# Nanobody variants against a plasmid maintenance system killer protein

The target is a bacterial plasmid maintenance system killer protein.

Target sequence: MIQTFADGATRRLFEDDRRRGFRGLDYERALMLLDALDAATSLAALRSLQATRLHALKGPHKGRWAMTVNARWRISFRFRAGNAGEVRIEDYHKG

Starting nanobody, numbered sequentially along its chain: QVQLVESGGGMVQPGGSLRLSCAASGFTFSKRLMSWVRRAPGKGPEWVSTISKFGVLSSYAESVEGRFTISRDNAKNTLYLQMNSLKPEDTALYYCAKVDRDSGPGDYEYWGQGTQVTVSS

Predicted starting complex, target first:
């Protein structure tokens, strides 16, 4: 389950369907990916959904995972013991 | 007042099928993870299946995977469990449950009264 968010805009999107702060985001896909992340009990379960494009992050973000939303946006998170934390929709170019 | 009302149980022979329903009220059903949990005679609760709020991901206990299918209709506030290829070991009282985000794994906020499934020859 998603336990924590890294920013308020991501939290408000997932919890309240408040669609602002992400210019050019595919909101329907972002919500579907967050829904899958919230229900996932393992990374293997999440990876078995081909559309997630789950991958490990490297460099300064080592220890985090990401799912691609569209060309500009991804969802990054930490995953441990069936729980997702520090969940954030982020711009590939900003960070 | 949260209410969960299970139905669709009954007696069937091994290899048979049943479809369980759970009518939900008193909370925003479409915003919650939902689960099926069962209690066999003389045993504690056993998790069966969980479905995400939009139905994008479903998960199953190993003992039922491939035989049971969880689904939901958020417009009708209803959770379903299609049970195929039933075995005597599936005999139990089946409950739907609202997953409590704050209580940790395996904890459930509310239980219905349950619906009995009996599989015997």

Every structure and every change in binding described here is a computed prediction, not a measurement.

1. We begin by changing Leu33 to Val in the nanobody's CDR1, a mutation predicted to be damaging. In the parent sequence, meaning the best design so far, Leu33 rests against Met1 and Ala39 of the target. Valine is also hydrophobic but is shorter, so it may fail to reach them. That remains an inference, because the variant cannot be placed reliably on the target.

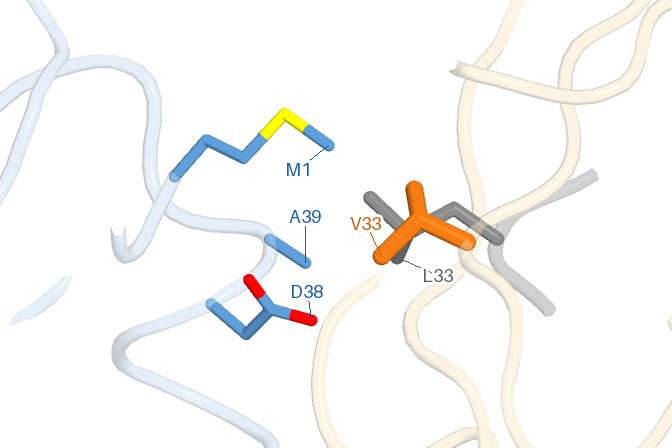
Leu33 to Val, with the old side chain in gray, the new one in orange, and target residues Met1, Asp38 and Ala39 in blue. Dashes in these pictures mark polar contacts in a single prediction; the text counts only contacts that most of the models share.

2. Lys53 to His, in CDR2, is inferior by the score. The lysine lies along the target's Phe14 and hydrogen-bonds to that residue's backbone, while its own backbone bonds to the target's Asp35. The histidine's contacts are uncertain, but a short, stiff ring probably cannot cover the same distance as a long, flexible chain.

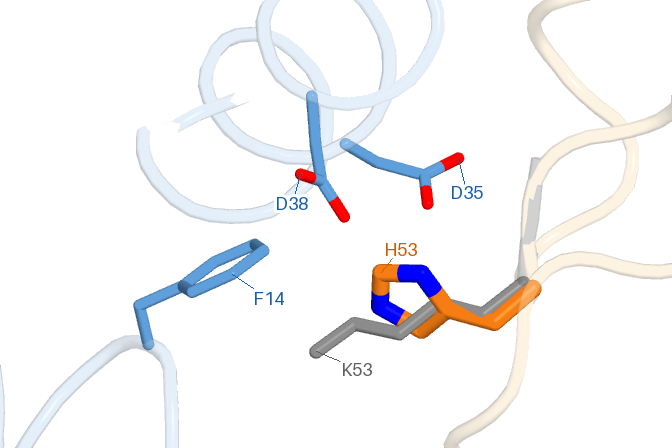
Lys53 to His, overlaid on the parent's pose, with target residues Phe14, Asp35 and Asp38.

3. Next door, Phe54 to Gln gives a predicted loss. Phe54 touches the target's Asp35 and makes a backbone hydrogen bond to it. The variant yields no dependable complex. Since glutamine could offer the same backbone bond, the cost may come from making the side chain polar.

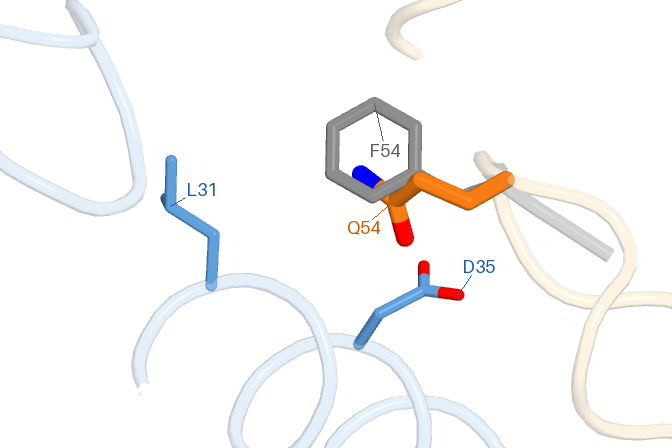
Phe54 to Gln, overlaid on the parent's pose, near the target's Leu31 and Asp35.

4. Moving to CDR3, Arg101 to Asn is predicted to be damaging. The arginine does three jobs on the target: it leans on Met1, hydrogen-bonds to the backbone of Ile2 and forms a salt bridge with Asp38. We cannot say where the asparagine sits, but it has no charge for a salt bridge and likely too little length for the rest.

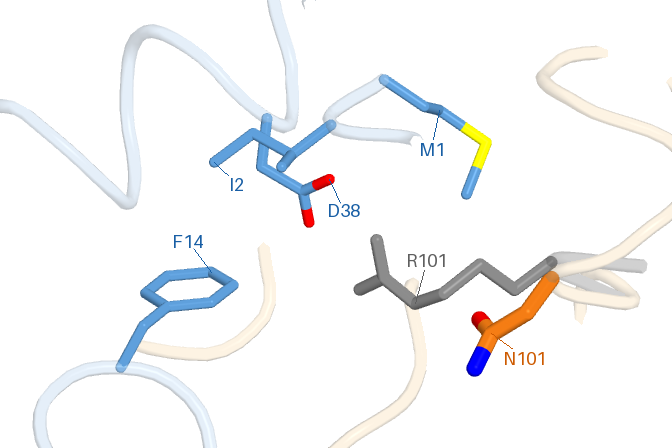
Arg101 to Asn, with the target's Met1, Ile2, Phe14 and Asp38.

5. With Leu57 to Ser, in CDR2, the design is inferior by the score. Leu57 covers a hydrophobic patch made of the target's Ala36, Ala39, Ala40 and Leu49. The variant's binding geometry is unresolved, though a small, polar serine would presumably leave much of that patch exposed.

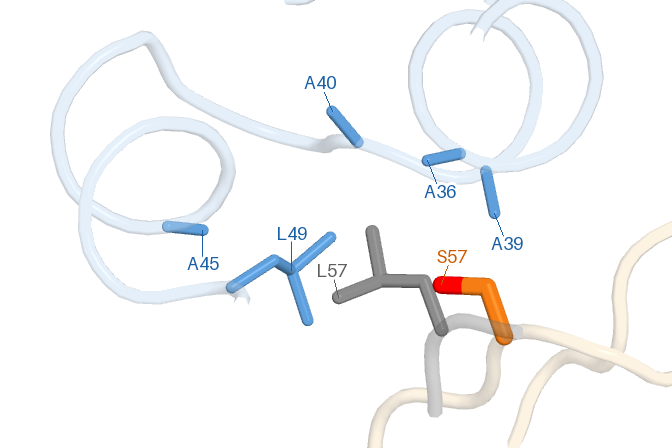
Leu57 to Ser, among target residues Ala36, Ala39, Ala40, Ala45 and Leu49.

6. This trial changes Ser52 to Tyr, also in CDR2, and the result is a predicted loss. The serine sits against the target's Asp35 and hydrogen-bonds to it. No trustworthy arrangement emerges for tyrosine, which keeps a hydroxyl but carries it on a large ring that may not fit.

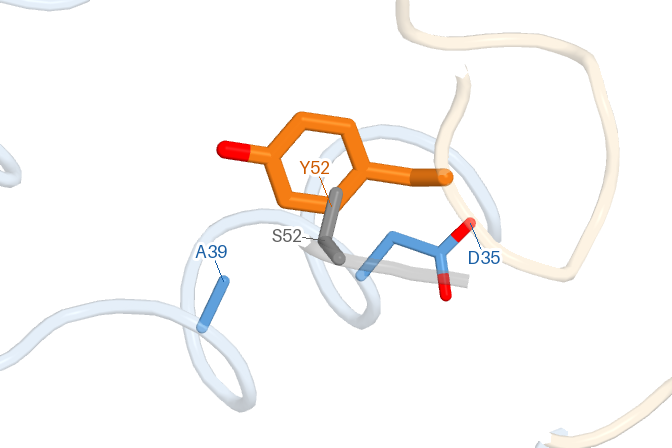
Ser52 to Tyr, beside the target's Asp35 and Ala39.

7. Arg101 to His is inferior to the parent sequence by the score. Histidine is shorter than arginine and mostly uncharged at neutral pH, so it seems a poor way to link the target's Met1 and Ile2 with Asp38. The modelled complex is too uncertain to show which contacts survive.

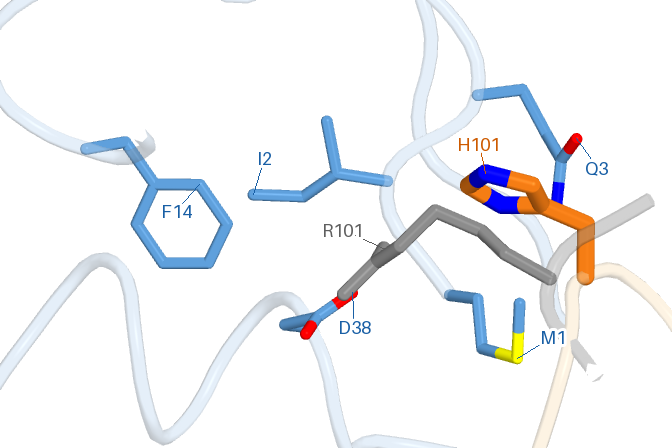
Arg101 to His, overlaid on the parent's pose, with target residues Met1, Ile2, Gln3, Phe14 and Asp38.

8. Val56 to Ile, in CDR2, is predicted to be tolerated, with essentially no change. Valine touches the target's Met32, Asp35 and Ala36, and its backbone bonds to Asp35. Isoleucine keeps all of this except the Ala36 contact. The extra carbon brings no evident benefit, and the parent sequence keeps valine.

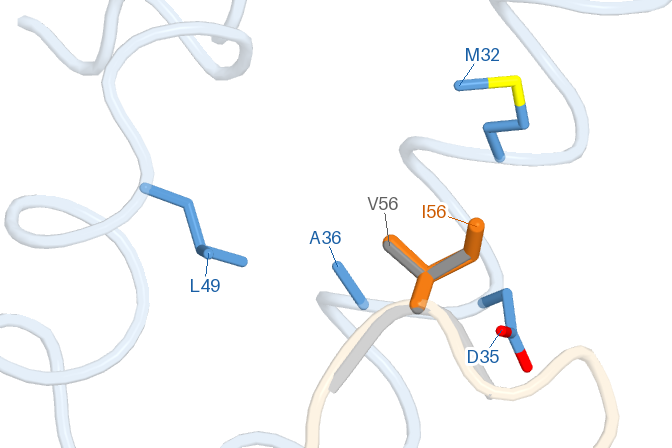
Val56 to Ile, with the target's Met32, Asp35, Ala36 and Leu49.

9. Changing Ser52 to Thr brings a predicted loss. Threonine could in principle preserve serine's hydrogen bond to the target's Asp35, but the variant finds no convincing placement. Taken with the tyrosine result, this suggests a space so tight that even one added methyl group is unwelcome.

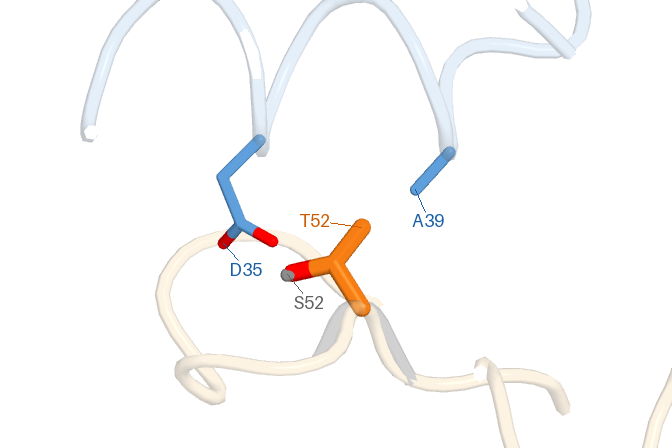
Ser52 to Thr, overlaid on the parent's pose, beside the target's Asp35 and Ala39.

10. Leu33 to Glu is predicted to be damaging. The mutation puts a negative charge where leucine meets the target's nonpolar Met1 and Ala39, close to its acidic Asp38. The new contacts cannot be assigned, but the valine and glutamate results together suggest that this position needs both reach and hydrophobicity.

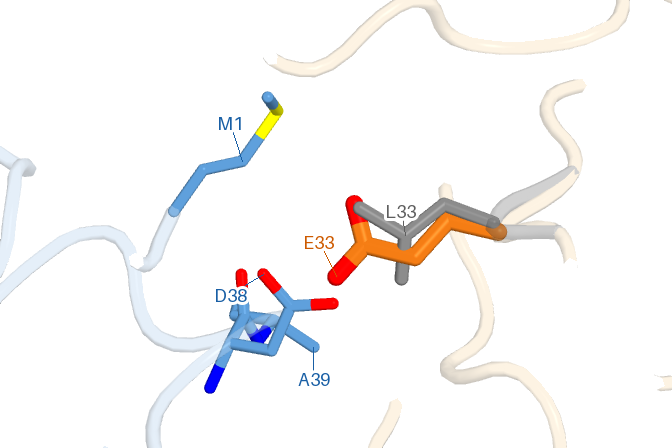
Leu33 to Glu, overlaid on the parent's pose, with target residues Met1, Asp38 and Ala39.

11. Ser59 to Asn, in CDR2, is predicted to be advantageous. Serine has no lasting contact with the target, whereas asparagine hydrogen-bonds to the backbone of the target's Ala39. The longer side chain seems to bring its amide within range of a partner that serine misses. Asn59 enters the parent sequence.

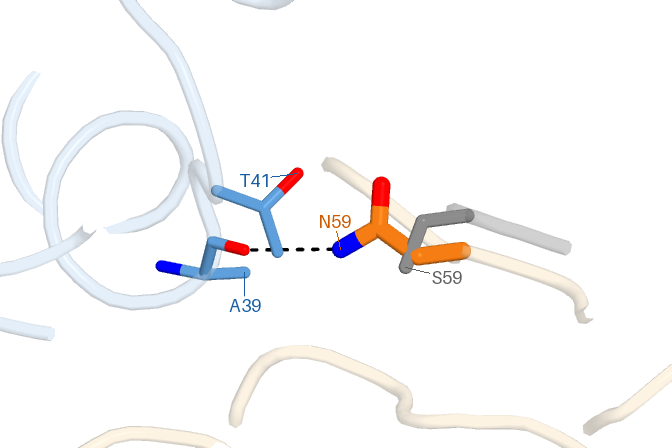
Ser59 to Asn, near the target's Ala39 and Thr41.

12. In CDR1, Arg32 to Asn is superior by the score. Neither residue makes a persistent contact with the target, so the contacts do not explain the result. An effect on the loop's shape or the nanobody's charge is possible. We carry Asn32 forward alongside Asn59.

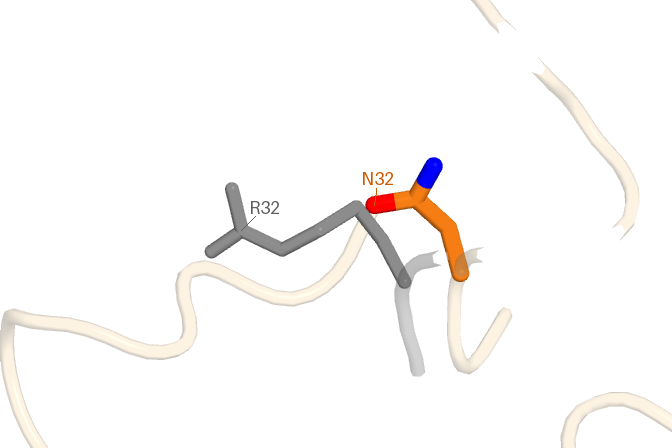
Arg32 to Asn, with no target residue near enough to be drawn.

13. Phe54 to Leu produces a predicted gain and joins the parent sequence. Both residues touch the target's Asp35 and bond to it through their backbone, so no new contact accounts for the difference. Recalling glutamine in trial 3, we can infer that the site prefers a nonpolar side chain, and that leucine may fit more easily than an aromatic ring.

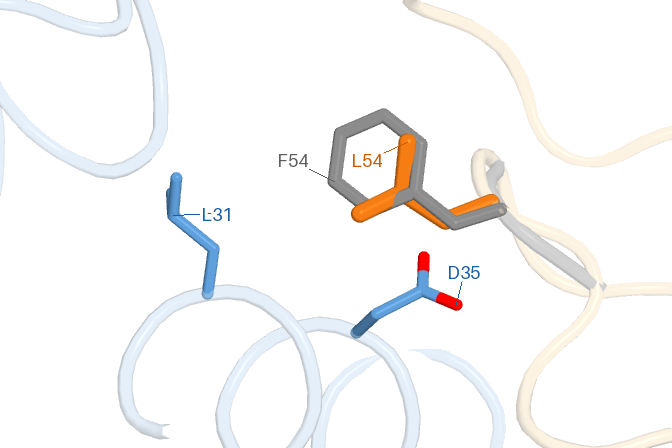
Phe54 to Leu, with the target's Leu31 and Asp35.

14. Val99 to Tyr, in CDR3, is predicted to be severely damaging. In the current parent sequence, valine touches the target's Met1, and tyrosine does so too. Elsewhere, however, the nanobody's Leu33 loses a contact it has with the target's Asp38. The bulky ring may crowd this part of the interface and disturb its neighbors.

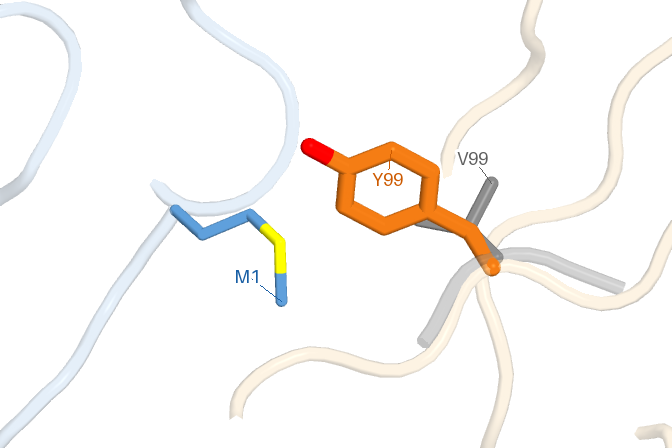
Val99 to Tyr, next to the target's Met1.

15. Asn59 to Ser, which restores the starting residue, is inferior by the score. The hydrogen bond to the backbone of the target's Ala39 disappears, and serine puts no stable contact in its place. This mirrors trial 11 and supports the idea that the bond still matters with the nanobody's Asn32 and Leu54 present.

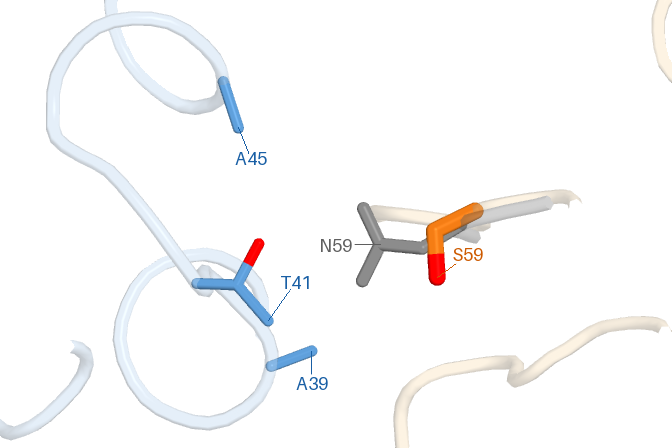
Asn59 to Ser, with target residues Ala39, Thr41 and Ala45.

16. At the same position, Asn59 to Asp causes a large predicted loss. The variant has no credible docked structure, so we reason from chemistry. Asparagine probably donates its hydrogen bond to the backbone carbonyl of the target's Ala39. Aspartate has nearly the same shape but cannot donate, and it would face that oxygen with a negative charge, which may be why it fares worse than serine.

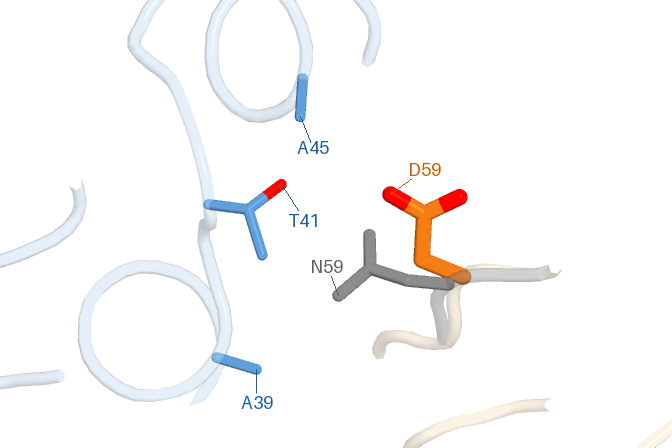
Asn59 to Asp, overlaid on the parent's pose, near the target's Ala39, Thr41 and Ala45.

17. Arg101 to Tyr is predicted to be damaging. Tyrosine maintains none of arginine's contacts with the target's Met1, Ile2 and Asp38. The nanobody's Lys53 picks up a salt bridge to Asp38 but gives up its hydrogen bond to the target's Phe14 backbone, and the nanobody's Leu33 loses touch with Asp38. The substitute salt bridge apparently does not repay these losses.

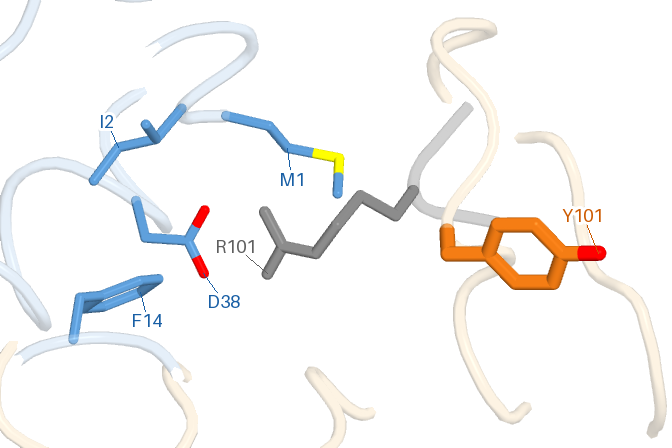
Arg101 to Tyr, with the target's Met1, Ile2, Phe14 and Asp38.

18. With Val56 to Tyr, the design is superior by the score and becomes the parent sequence. Tyrosine keeps the contacts with the target's Met32 and Asp35, including the backbone hydrogen bond, and drops the one with Ala36. Isoleucine has the same partners without a gain, so the contacts alone do not explain this. Perhaps the broad ring covers the methionine more fully.

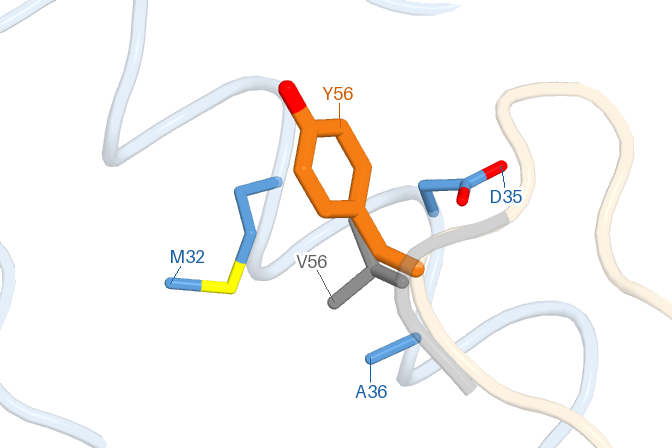
Val56 to Tyr, beside target residues Met32, Asp35 and Ala36.

19. Arg101 to Pro is far inferior by the score. Proline only grazes the target's Met1, and the bonds to its Ile2 and Asp38 are gone. The nanobody's Lys53 again trades its hydrogen bond to the target's Phe14 for a salt bridge with Asp38, and a salt bridge between the nanobody's Lys31 and the target's Asp16 is lost. Proline's rigid backbone may add to the harm by distorting CDR3.

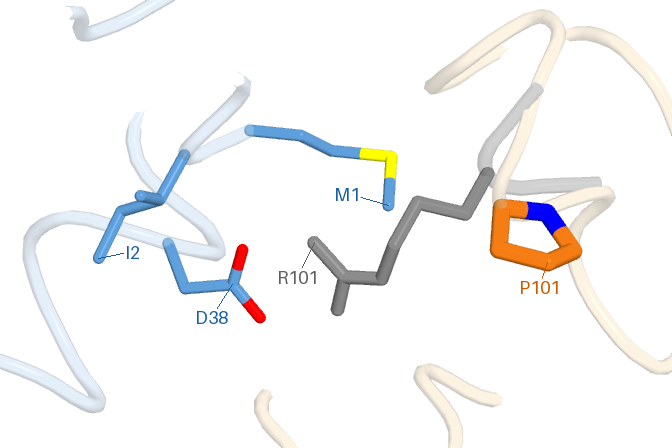
Arg101 to Pro, with the target's Met1, Ile2 and Asp38.

The best design overall comes from trial 18 and carries Arg32 to Asn, Phe54 to Leu, Val56 to Tyr and Ser59 to Asn. It is far superior to the start by the score, and its interface is predicted with confidence.

Final sequence: QVQLVESGGGMVQPGGSLRLSCAASGFTFSKNLMSWVRRAPGKGPEWVSTISKLGYLSNYAESVEGRFTISRDNAKNTLYLQMNSLKPEDTALYYCAKVDRDSGPGDYEYWGQGTQVTVSS

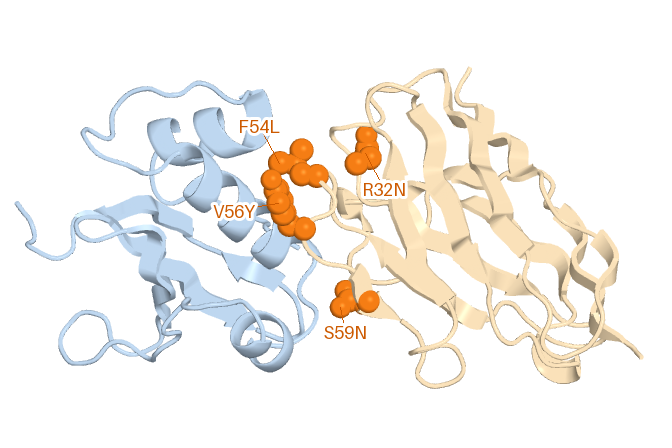
The whole final complex, with the target in pale blue, the nanobody in pale orange and the side chains that differ from the start as orange spheres.

So what does this target want from a binder? The predictions favor a CDR2 that fits closely against the target's helical surface from Met32 to Ala39. At the center is the target's Asp35, which takes hydrogen bonds from the nanobody's small Ser52 and from the backbone of its residues 53 to 56. Around it, the predictions favor hydrophobic cover: leucine at binder position 33 for the target's Met1 and Ala39, leucine at 57 for its Ala36, Ala39 and Leu49, leucine at 54, and tyrosine at 56 against its Met32.

The favored polar residues combine reach with the right chemistry. On the binder, Arg101 links the target's N-terminus to Asp38, while Lys53 and Asn59 bond to the target's backbone at Phe14 and Ala39, respectively. The binder's Lys31 pairs with the target's Asp16, although no trial tests that alone, and asparagine is preferred to arginine at binder position 32 without any steady contact.

In the binder, the predictions argue against enlarging Ser52, putting a bulky ring at 99, shortening Leu33 or Lys53, introducing polar side chains at 33, 54 or 57, placing a negative charge at 59, and replacing Arg101, above all with proline.